Client: The target is a histidine kinase dimerization/phospho-acceptor domain-containing protein from an unclassified Aeromonas.

Target sequence: MGGWIDVSERVRLLDELAVASQEAQEANRAKSTFLATMSHEIRTPMNAIIGLLELALKRGRLHEEDQASLAIAHGSASDLLSLIGAQRSPHF

Starting minibinder: PPPPPLTREERRALRRPFRQLHRLWIALLRARVRRAVRIILPVLNGLRSGSRIIRRLRREVRKLERDFEEEVEEAEEEEEEAEEEAAQ

The predicted pose of the binder on its target:
Amino acid sequence: MGGWIDVSERVRLLDELAVASQEAQEANRAKSTFLATMSHEIRTPMNAIIGLLELALKRGRLHEEDQASLAIAHGSASDLLSLIGAQRSPHF
Amino acid sequence: PPPPPLTREERRALRRPFRQLHRLWIALLRARVRRAVRIILPVLNGLRSGSRIIRRLRREVRKLERDFEEEVEEAEEEEEEAEEEAAQ
Repeated sequence: MGGWIDVSERVRLLDELAVASQEAQEANRAKSTFLATMSHEIRTPMNAIIGLLELALKRGRLHEEDQASLAIAHGSASDLLSLIGAQRSPHF
Repeated sequence: PPPPPLTREERRALRRPFRQLHRLWIALLRARVRRAVRIILPVLNGLRSGSRIIRRLRREVRKLERDFEEEVEEAEEEEEEAEEEAAQ
């Protein structure tokens, strides 16, 4: 009964740690899945916005400054869509 | 005698790295959406055209911003509530 930890006590502590770690990972996966779902739900309206921007650029009779400005807006929307499409939930 | 169960603080410490990663993902997405809207909306509002396409674009971008910010606010409130419960 010295200052050493019993092997059975060590094993049970490790088992409780493993259970708590698994619970933490499962909770984190649920939040990561929610974030991925939110990213996908944004993609649909972003595609609609990009389509409208492309239509305005192709069919609009715009002054050159307005056309250049709208092209910048199109680029920004396209960059966001690419980022959302490339972002993935951390895998555990 | 069996080992003592993990304390609340020890369980919290095991979950903290995953919570921090999740918060960073939300913050990154929020920053990117805000940046895009801050570029797109001034452009659309500055155009002289009153075409149906441009008016529809303004509405869609404002709706996207509103809907997205509401979802992020809800997600942040859920995180704050979970942290408060874990701290008890």

Consultant: Every structure and binding effect discussed here is predicted by computation, not measured.

Client: What do P1E and V43P do in the first round?

Consultant: The modelled interaction gets far weaker, with no reliable placement of the binder. Its Pro1 only grazes target Glu9, but Val43, in the first helix, rests against target Ser69, Leu70 and Ala73. Proline probably disrupts that helix, though neither mutation is tested alone.

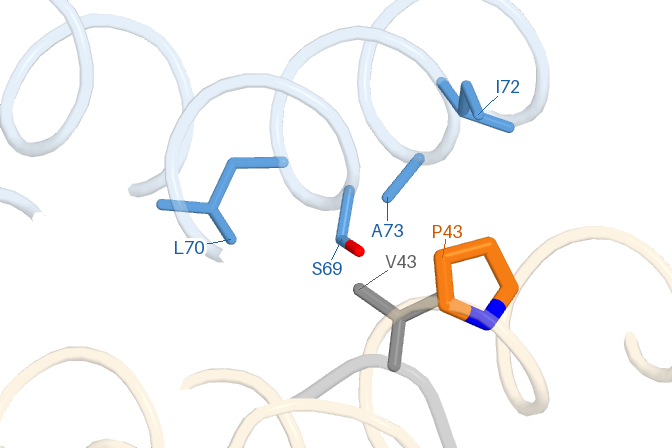
V43P beside target Ser69, Leu70, Ile72 and Ala73, with the old side chain gray, the new one orange and target residues blue. Here and below, any dashes link polar atoms that lie close in one sampled model; a bond that most other predictions lack is treated as absent in the text.

Client: And V43I with L57A?

Consultant: The modelled interaction strengthens, and this pair enters the baseline. Binder Ile43 keeps target Ser69 and Ala73 and trades Leu70 for Ile72. In the second helix, Ala57 keeps target Leu52 but gives up Ile49 and Leu53. Isoleucine's extra carbon may suit its largely nonpolar patch, but the credit belongs to the pair.

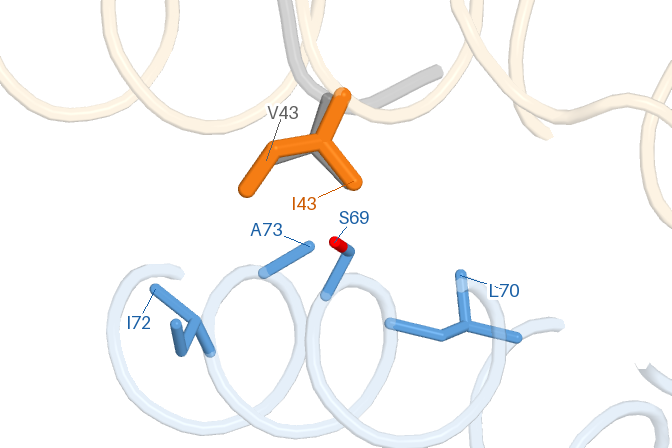
V43I with target Ser69, Leu70, Ile72 and Ala73.

Client: What about L6R, R32V, I43Q and E60I?

Consultant: They leave the modelled interaction much weaker and the complex undefined. In the baseline, binder Leu6 touches target Glu16 and Leu17, Arg32 lies along target Leu83, and Glu60 meets target Ile49. Polar glutamine may be a poor substitute for Ile43 against target Ile72 and Ala73, but any of these mutations could contribute.

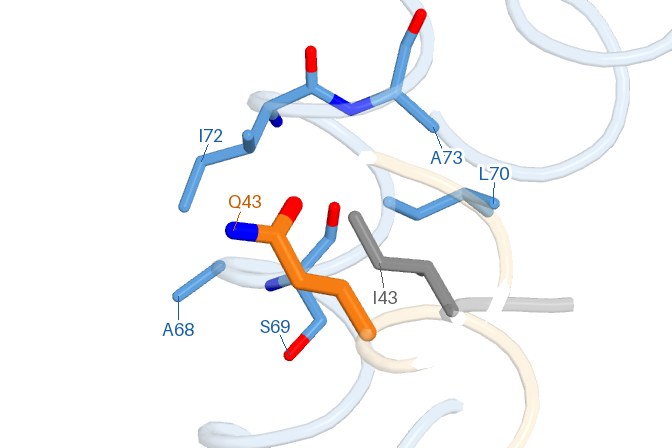
I43Q overlaid on the earlier pose, near target Ser69, Ile72 and Ala73.

Client: Next come F18Y, A57V, V72A and E79H.

Consultant: Here the modelled interaction weakens. Binder Phe18 contacts target Ala24, Asn28 and Phe92, whereas tyrosine keeps only Ala24. His79 loses the salt bridge to target Lys31, as expected without a negative charge. Val57 regains target Leu53, and position 72 still just brushes target Met38. The losses plausibly outweigh the gain.

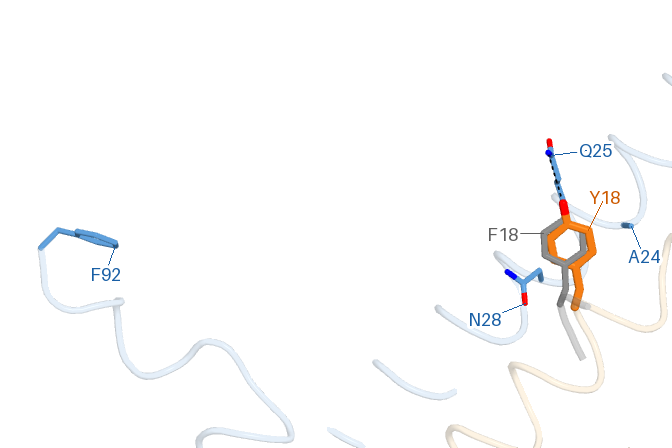
F18Y among target Ala24, Gln25, Asn28 and Phe92.

Client: How do W25H and I53T fare?

Consultant: The modelled interaction is far weaker, and no dependable complex emerges. Binder Trp25 lies against target Leu35, Gln87 and Arg88, and Ile53 against target Leu52, Leu55 and Ala56. Both replacements are smaller and more polar, but without a pose I cannot say what fails.

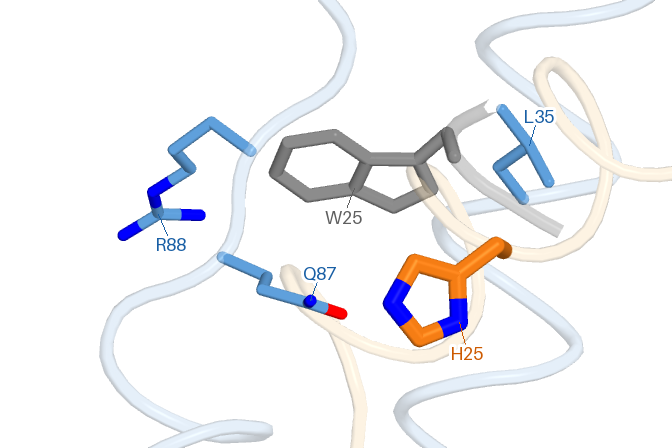
W25H overlaid on the earlier pose, with target Leu35, Gln87 and Arg88.

Client: Suppose we take P3L, A36P, I39R and F68V.

Consultant: The modelled interaction weakens sharply, and the binder shifts. Its Leu3 loses proline's contacts with target Glu9, Arg12 and Leu13, and Val68 loses phenylalanine's with target Met38 and Ile42. Pro36 and Arg39 only skim the target around Leu80 and Ser76, where alanine and isoleucine sit snugly. Another proline within the helix is a plausible cause.

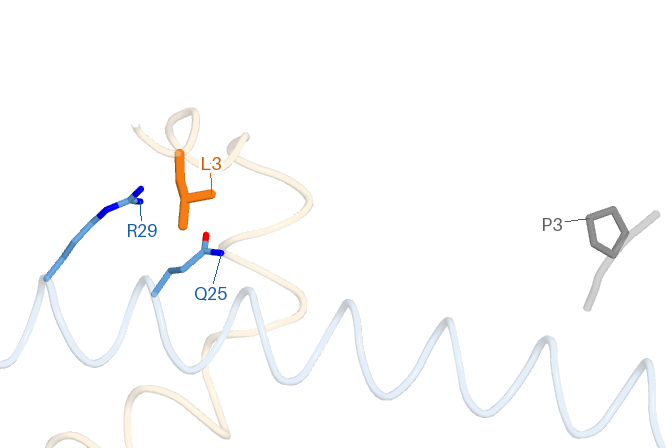
P3L with target Gln25 and Arg29, the old binder overlaid on the new pose.

Client: What happens with L6E and E60A?

Consultant: The modelled interaction is essentially unchanged, so the baseline stays. Binder Glu6 lets go of target Glu16 and Leu17, and the salt bridge from binder Arg11 to Glu16 disappears. Ala60 still meets target Ile49. Either those lost contacts matter little or the mutations offset each other.

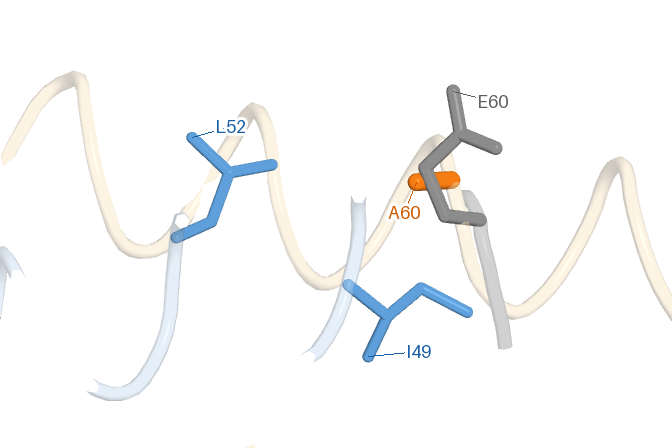
E60A next to target Ile49 and Leu52.

Client: And P3K, L29R, I53L and E71D?

Consultant: A much weaker modelled interaction results, without a trustworthy pose. Binder Leu29 lies against target Ile42, where arginine's charge would probably be costly to bury. Lys3 also brings positive charge to a position beside target Arg12. The mutations at binder 53, by target Leu52, and 71, near target Glu41, are chemically milder, though not ruled out.

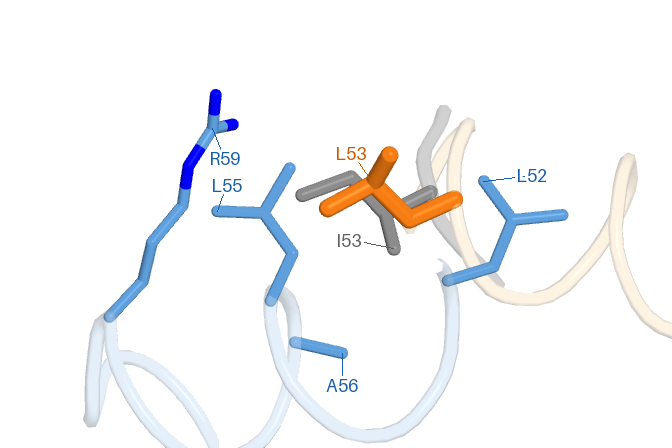
I53L with target Leu52, Leu55, Ala56 and Arg59.

Client: What about changing charged residues, with R11K, R48E, R56E and E79R?

Consultant: That makes the modelled interaction weaker. Binder Lys11 lacks arginine's salt bridges to target Glu16 and Glu23. Glu48 loses a backbone hydrogen bond with target Asp66, and Arg79 puts a like charge where glutamate pairs with target Lys31. Glu56 still touches target Leu52. Poorer charge matching is a reasonable explanation.

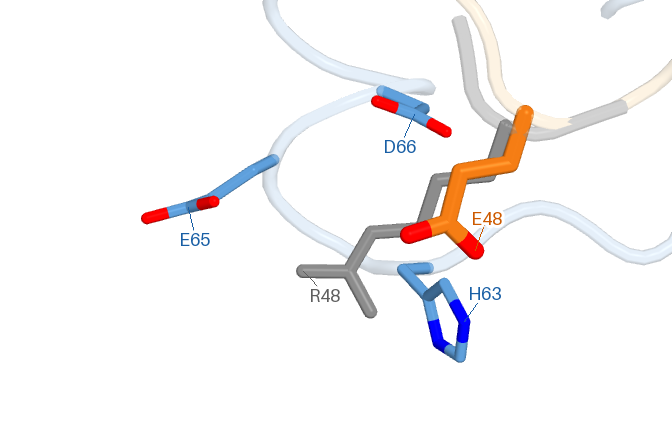
R48E near target His63, Glu65 and Asp66.

Client: How does the binder take P1K, L21T, E60M and V61W?

Consultant: Its modelled interaction becomes far weaker. Binder Thr21 loses leucine's contacts with target Pro90 and Phe92, while position 1 stays unengaged. Met60 and Trp61 both keep target Ile49, adding Ala48 and Met46 respectively. The lost nonpolar contact or tryptophan's bulk may be responsible; extra contacts evidently do not guarantee improvement.

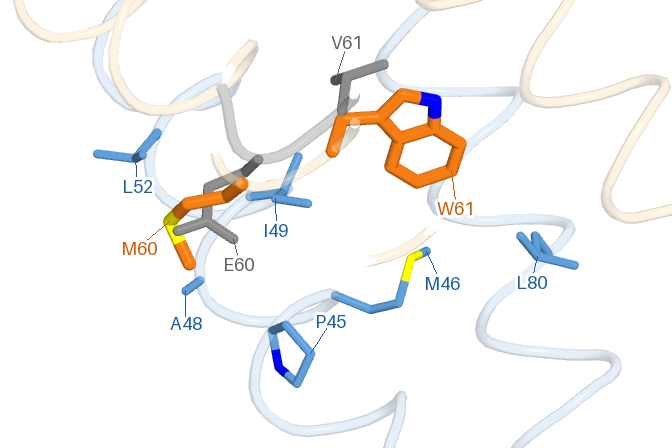
E60M and V61W with target Met46, Ala48 and Ile49.

Client: Now P5N, I53T, E60A and A75E?

Consultant: These give a stronger modelled interaction and become the baseline. Their own contacts hardly change: binder Asn5 skims target Arg12 and Glu16, Thr53 keeps target Leu52, Leu55 and Ala56, Ala60 keeps target Ile49, and Glu75 keeps target Phe34. Elsewhere, hydrogen bonds appear from binder Trp25 and Arg32 to target Gln87, and from binder Ser49 to target Asp66. The gain may come from subtly better seating. I53T, part of an earlier setback, is tolerated here.

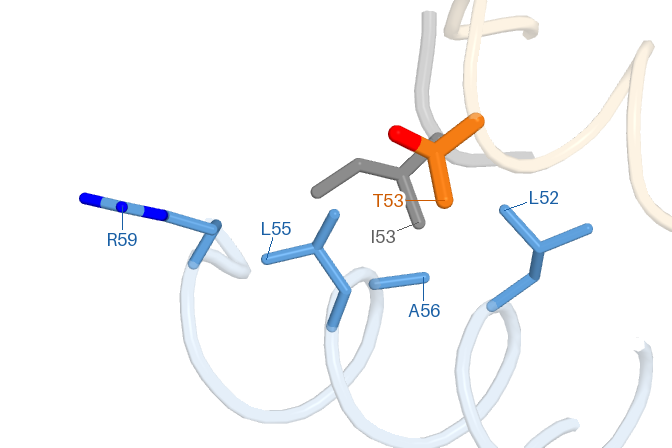
I53T against target Leu52, Leu55, Ala56 and Arg59.

Client: What follows from S49A and F68V?

Consultant: The modelled interaction gets much weaker as the binder moves. Its Ala49, in the loop between the helices, has no hydroxyl and loses serine's hydrogen bonds with target Asp66. Val68 keeps target Met38 but not Ile42. Binder Phe18, Leu21 and Trp25 also lose contacts toward the target's C-terminus, suggesting a widespread disturbance.

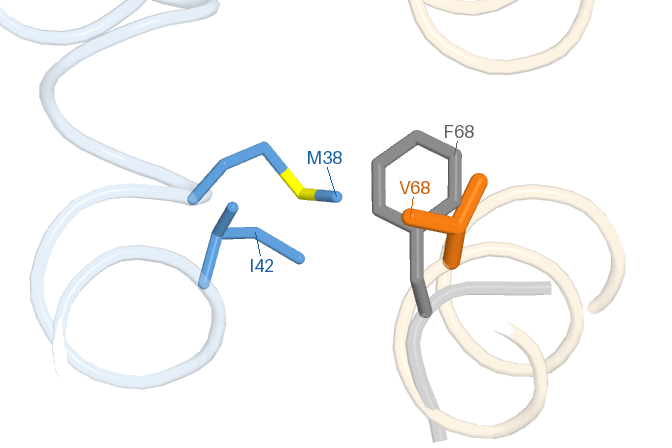
F68V with target Met38 and Ile42, the old binder overlaid on the new pose.

Client: And W25H, I26V, R56E and A60R?

Consultant: Far weaker is the verdict on the modelled interaction, with no credible arrangement of the chains. Binder Trp25 spans target Leu35 and Gln87 through Pro90, and Ile26 touches target Phe34 and Leu35; both shrink. Binder position 56 reverses charge beside target Leu52, and Arg60 brings a long cation to target Ile49. That could fit poorly, but the cause is unresolved.

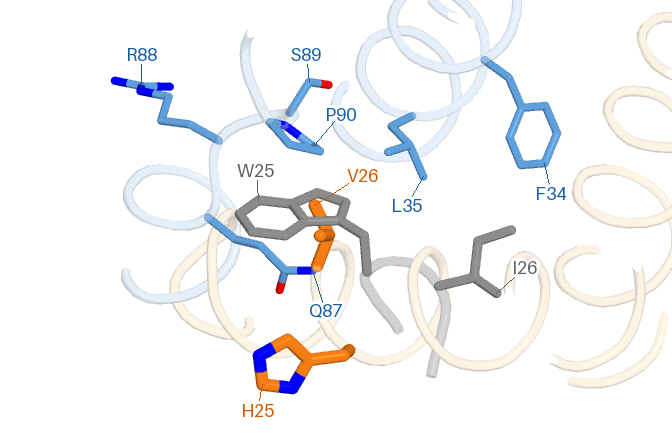
W25H and I26V overlaid on the earlier pose, with target Phe34, Leu35, Gln87 and Pro90.

Client: What do L6K, I26N, F68G and V72A do?

Consultant: They weaken the modelled interaction greatly and displace the binder. Its Asn26 keeps target Phe34 but loses Leu35, and Gly68 abandons target Met38 and Ile42. Binder positions 6 and 72 contribute little before or after. Glycine removes nonpolar surface and tends to loosen helices, while asparagine is polar for its surroundings, so both are suspects.

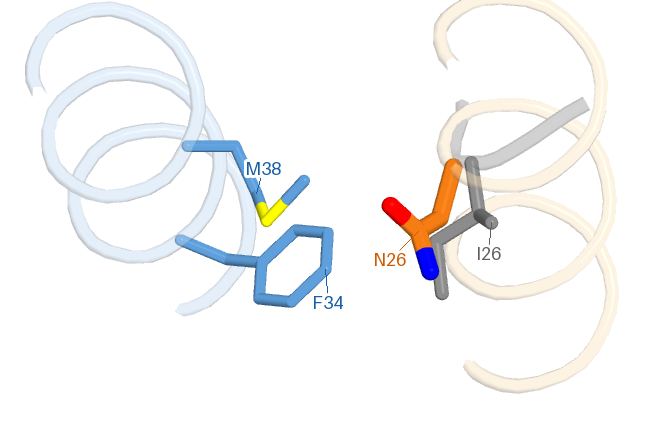
I26N with target Phe34 and Met38, the old binder overlaid on the new pose.

Client: How about W25H, I26V, A60M and F68V?

Consultant: The modelled interaction grows stronger, making this the baseline. Binder His25 retains target Leu35, Pro90 and a backbone hydrogen bond with Gln87. Val26 keeps target Phe34, and Val68 reaches both target Met38 and Ile42. Met60 extends from target Ile49 to Pro45 and Ala48, a nonpolar patch that plausibly suits methionine. Binder Leu29 also gains target Met38, although Ser49 loses hydrogen bonding to target Asp66.

Every one of these replacements has appeared in a much weaker design, so their effects seem to depend on their companions. Compared with the round containing R56E and A60R, this binder keeps Arg56 and has Met60 and Val68.

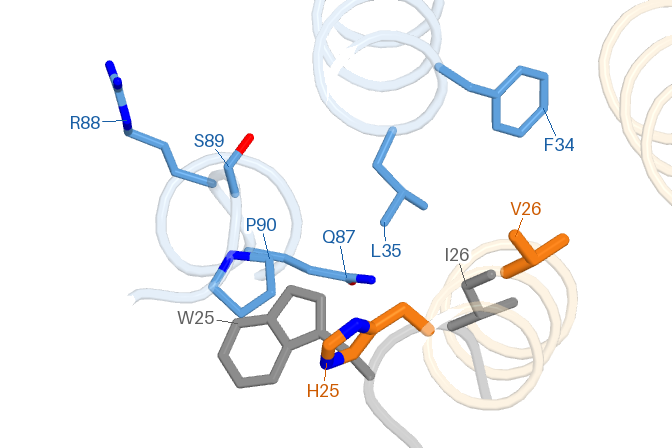
W25H and I26V with target Phe34, Leu35, Gln87 and Pro90.

Client: And F18L with E71G?

Consultant: The modelled interaction holds about level, and neither mutation is kept. Binder Leu18 retains target Ala24 and exchanges Asn28 for Ala18. Gly71 nearly loses target Met38 but also removes a like charge near target Glu41, so the effects may cancel.

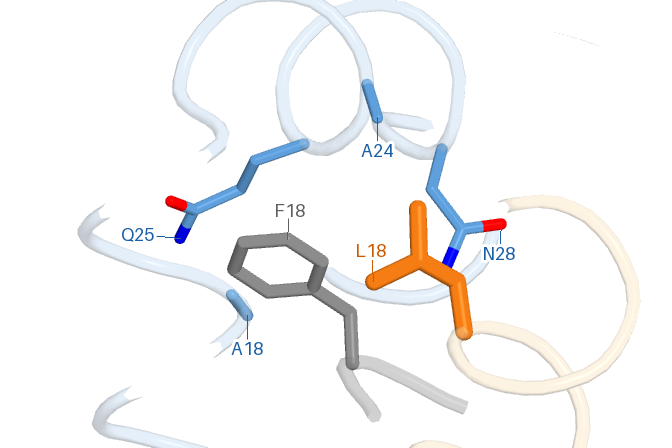
F18L among target Ala18, Ala24, Gln25 and Asn28.

Client: Which design comes out best?

Consultant: The one carrying P5N, W25H, I26V, V43I, I53T, L57A, E60M, F68V and A75E. Its modelled interaction is far stronger than the starting binder's, and its interface is confidently predicted.

Final sequence: PPPPNLTREERRALRRPFRQLHRLHVALLRARVRRAVRIILPILNGLRSGSRTIRRARRMVRKLERDVEEEVEEEEEEEEEAEEEAAQ

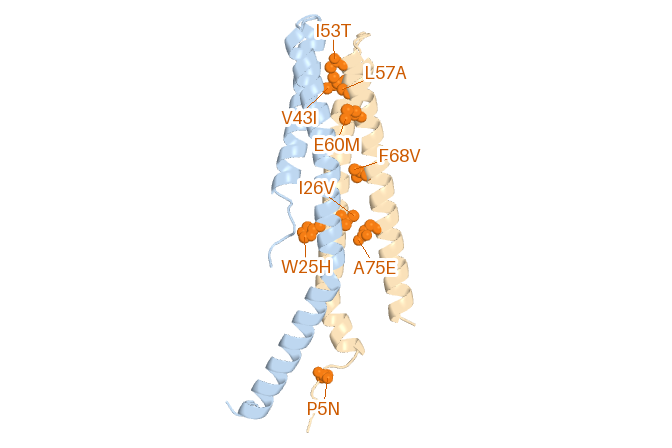
The final complex, with the target pale blue, the binder pale orange and side chains that differ from the start as orange spheres.

Client: So what does this target want from a binder?

Consultant: The predictions favor two intact helices presenting mostly nonpolar side chains. On the first, binder Val26 and Leu29 cover target Phe34, Met38 and Ile42, while Val33, Ala36, Ile39, Ile40 and Ile43 follow the target helix from Leu80 back to Ser69. On the second, binder Ala57, Met60, Val61, Leu64 and Val68 cover the target from Leu52 back to Met38. Bigger is not always better: alanine serves at binder 57 and, with suitable companions, histidine at 25 and valine at 68. Binder 18 accommodates phenylalanine or leucine against target Ala24.

Around that core, the favored design has polar partners: binder Arg11 with target Glu23, Glu79 with target Lys31, His25 and Arg32 with target Gln87, and Thr53 with target Arg59.

The predictions argue against proline within the first helix, glycine at binder 68, polar replacements at 21, 26, 29 or 43, and losing the negative charge at 79. Because the mutations all come in groups, these warnings are inferences, and each substitution is best judged alongside its neighbours.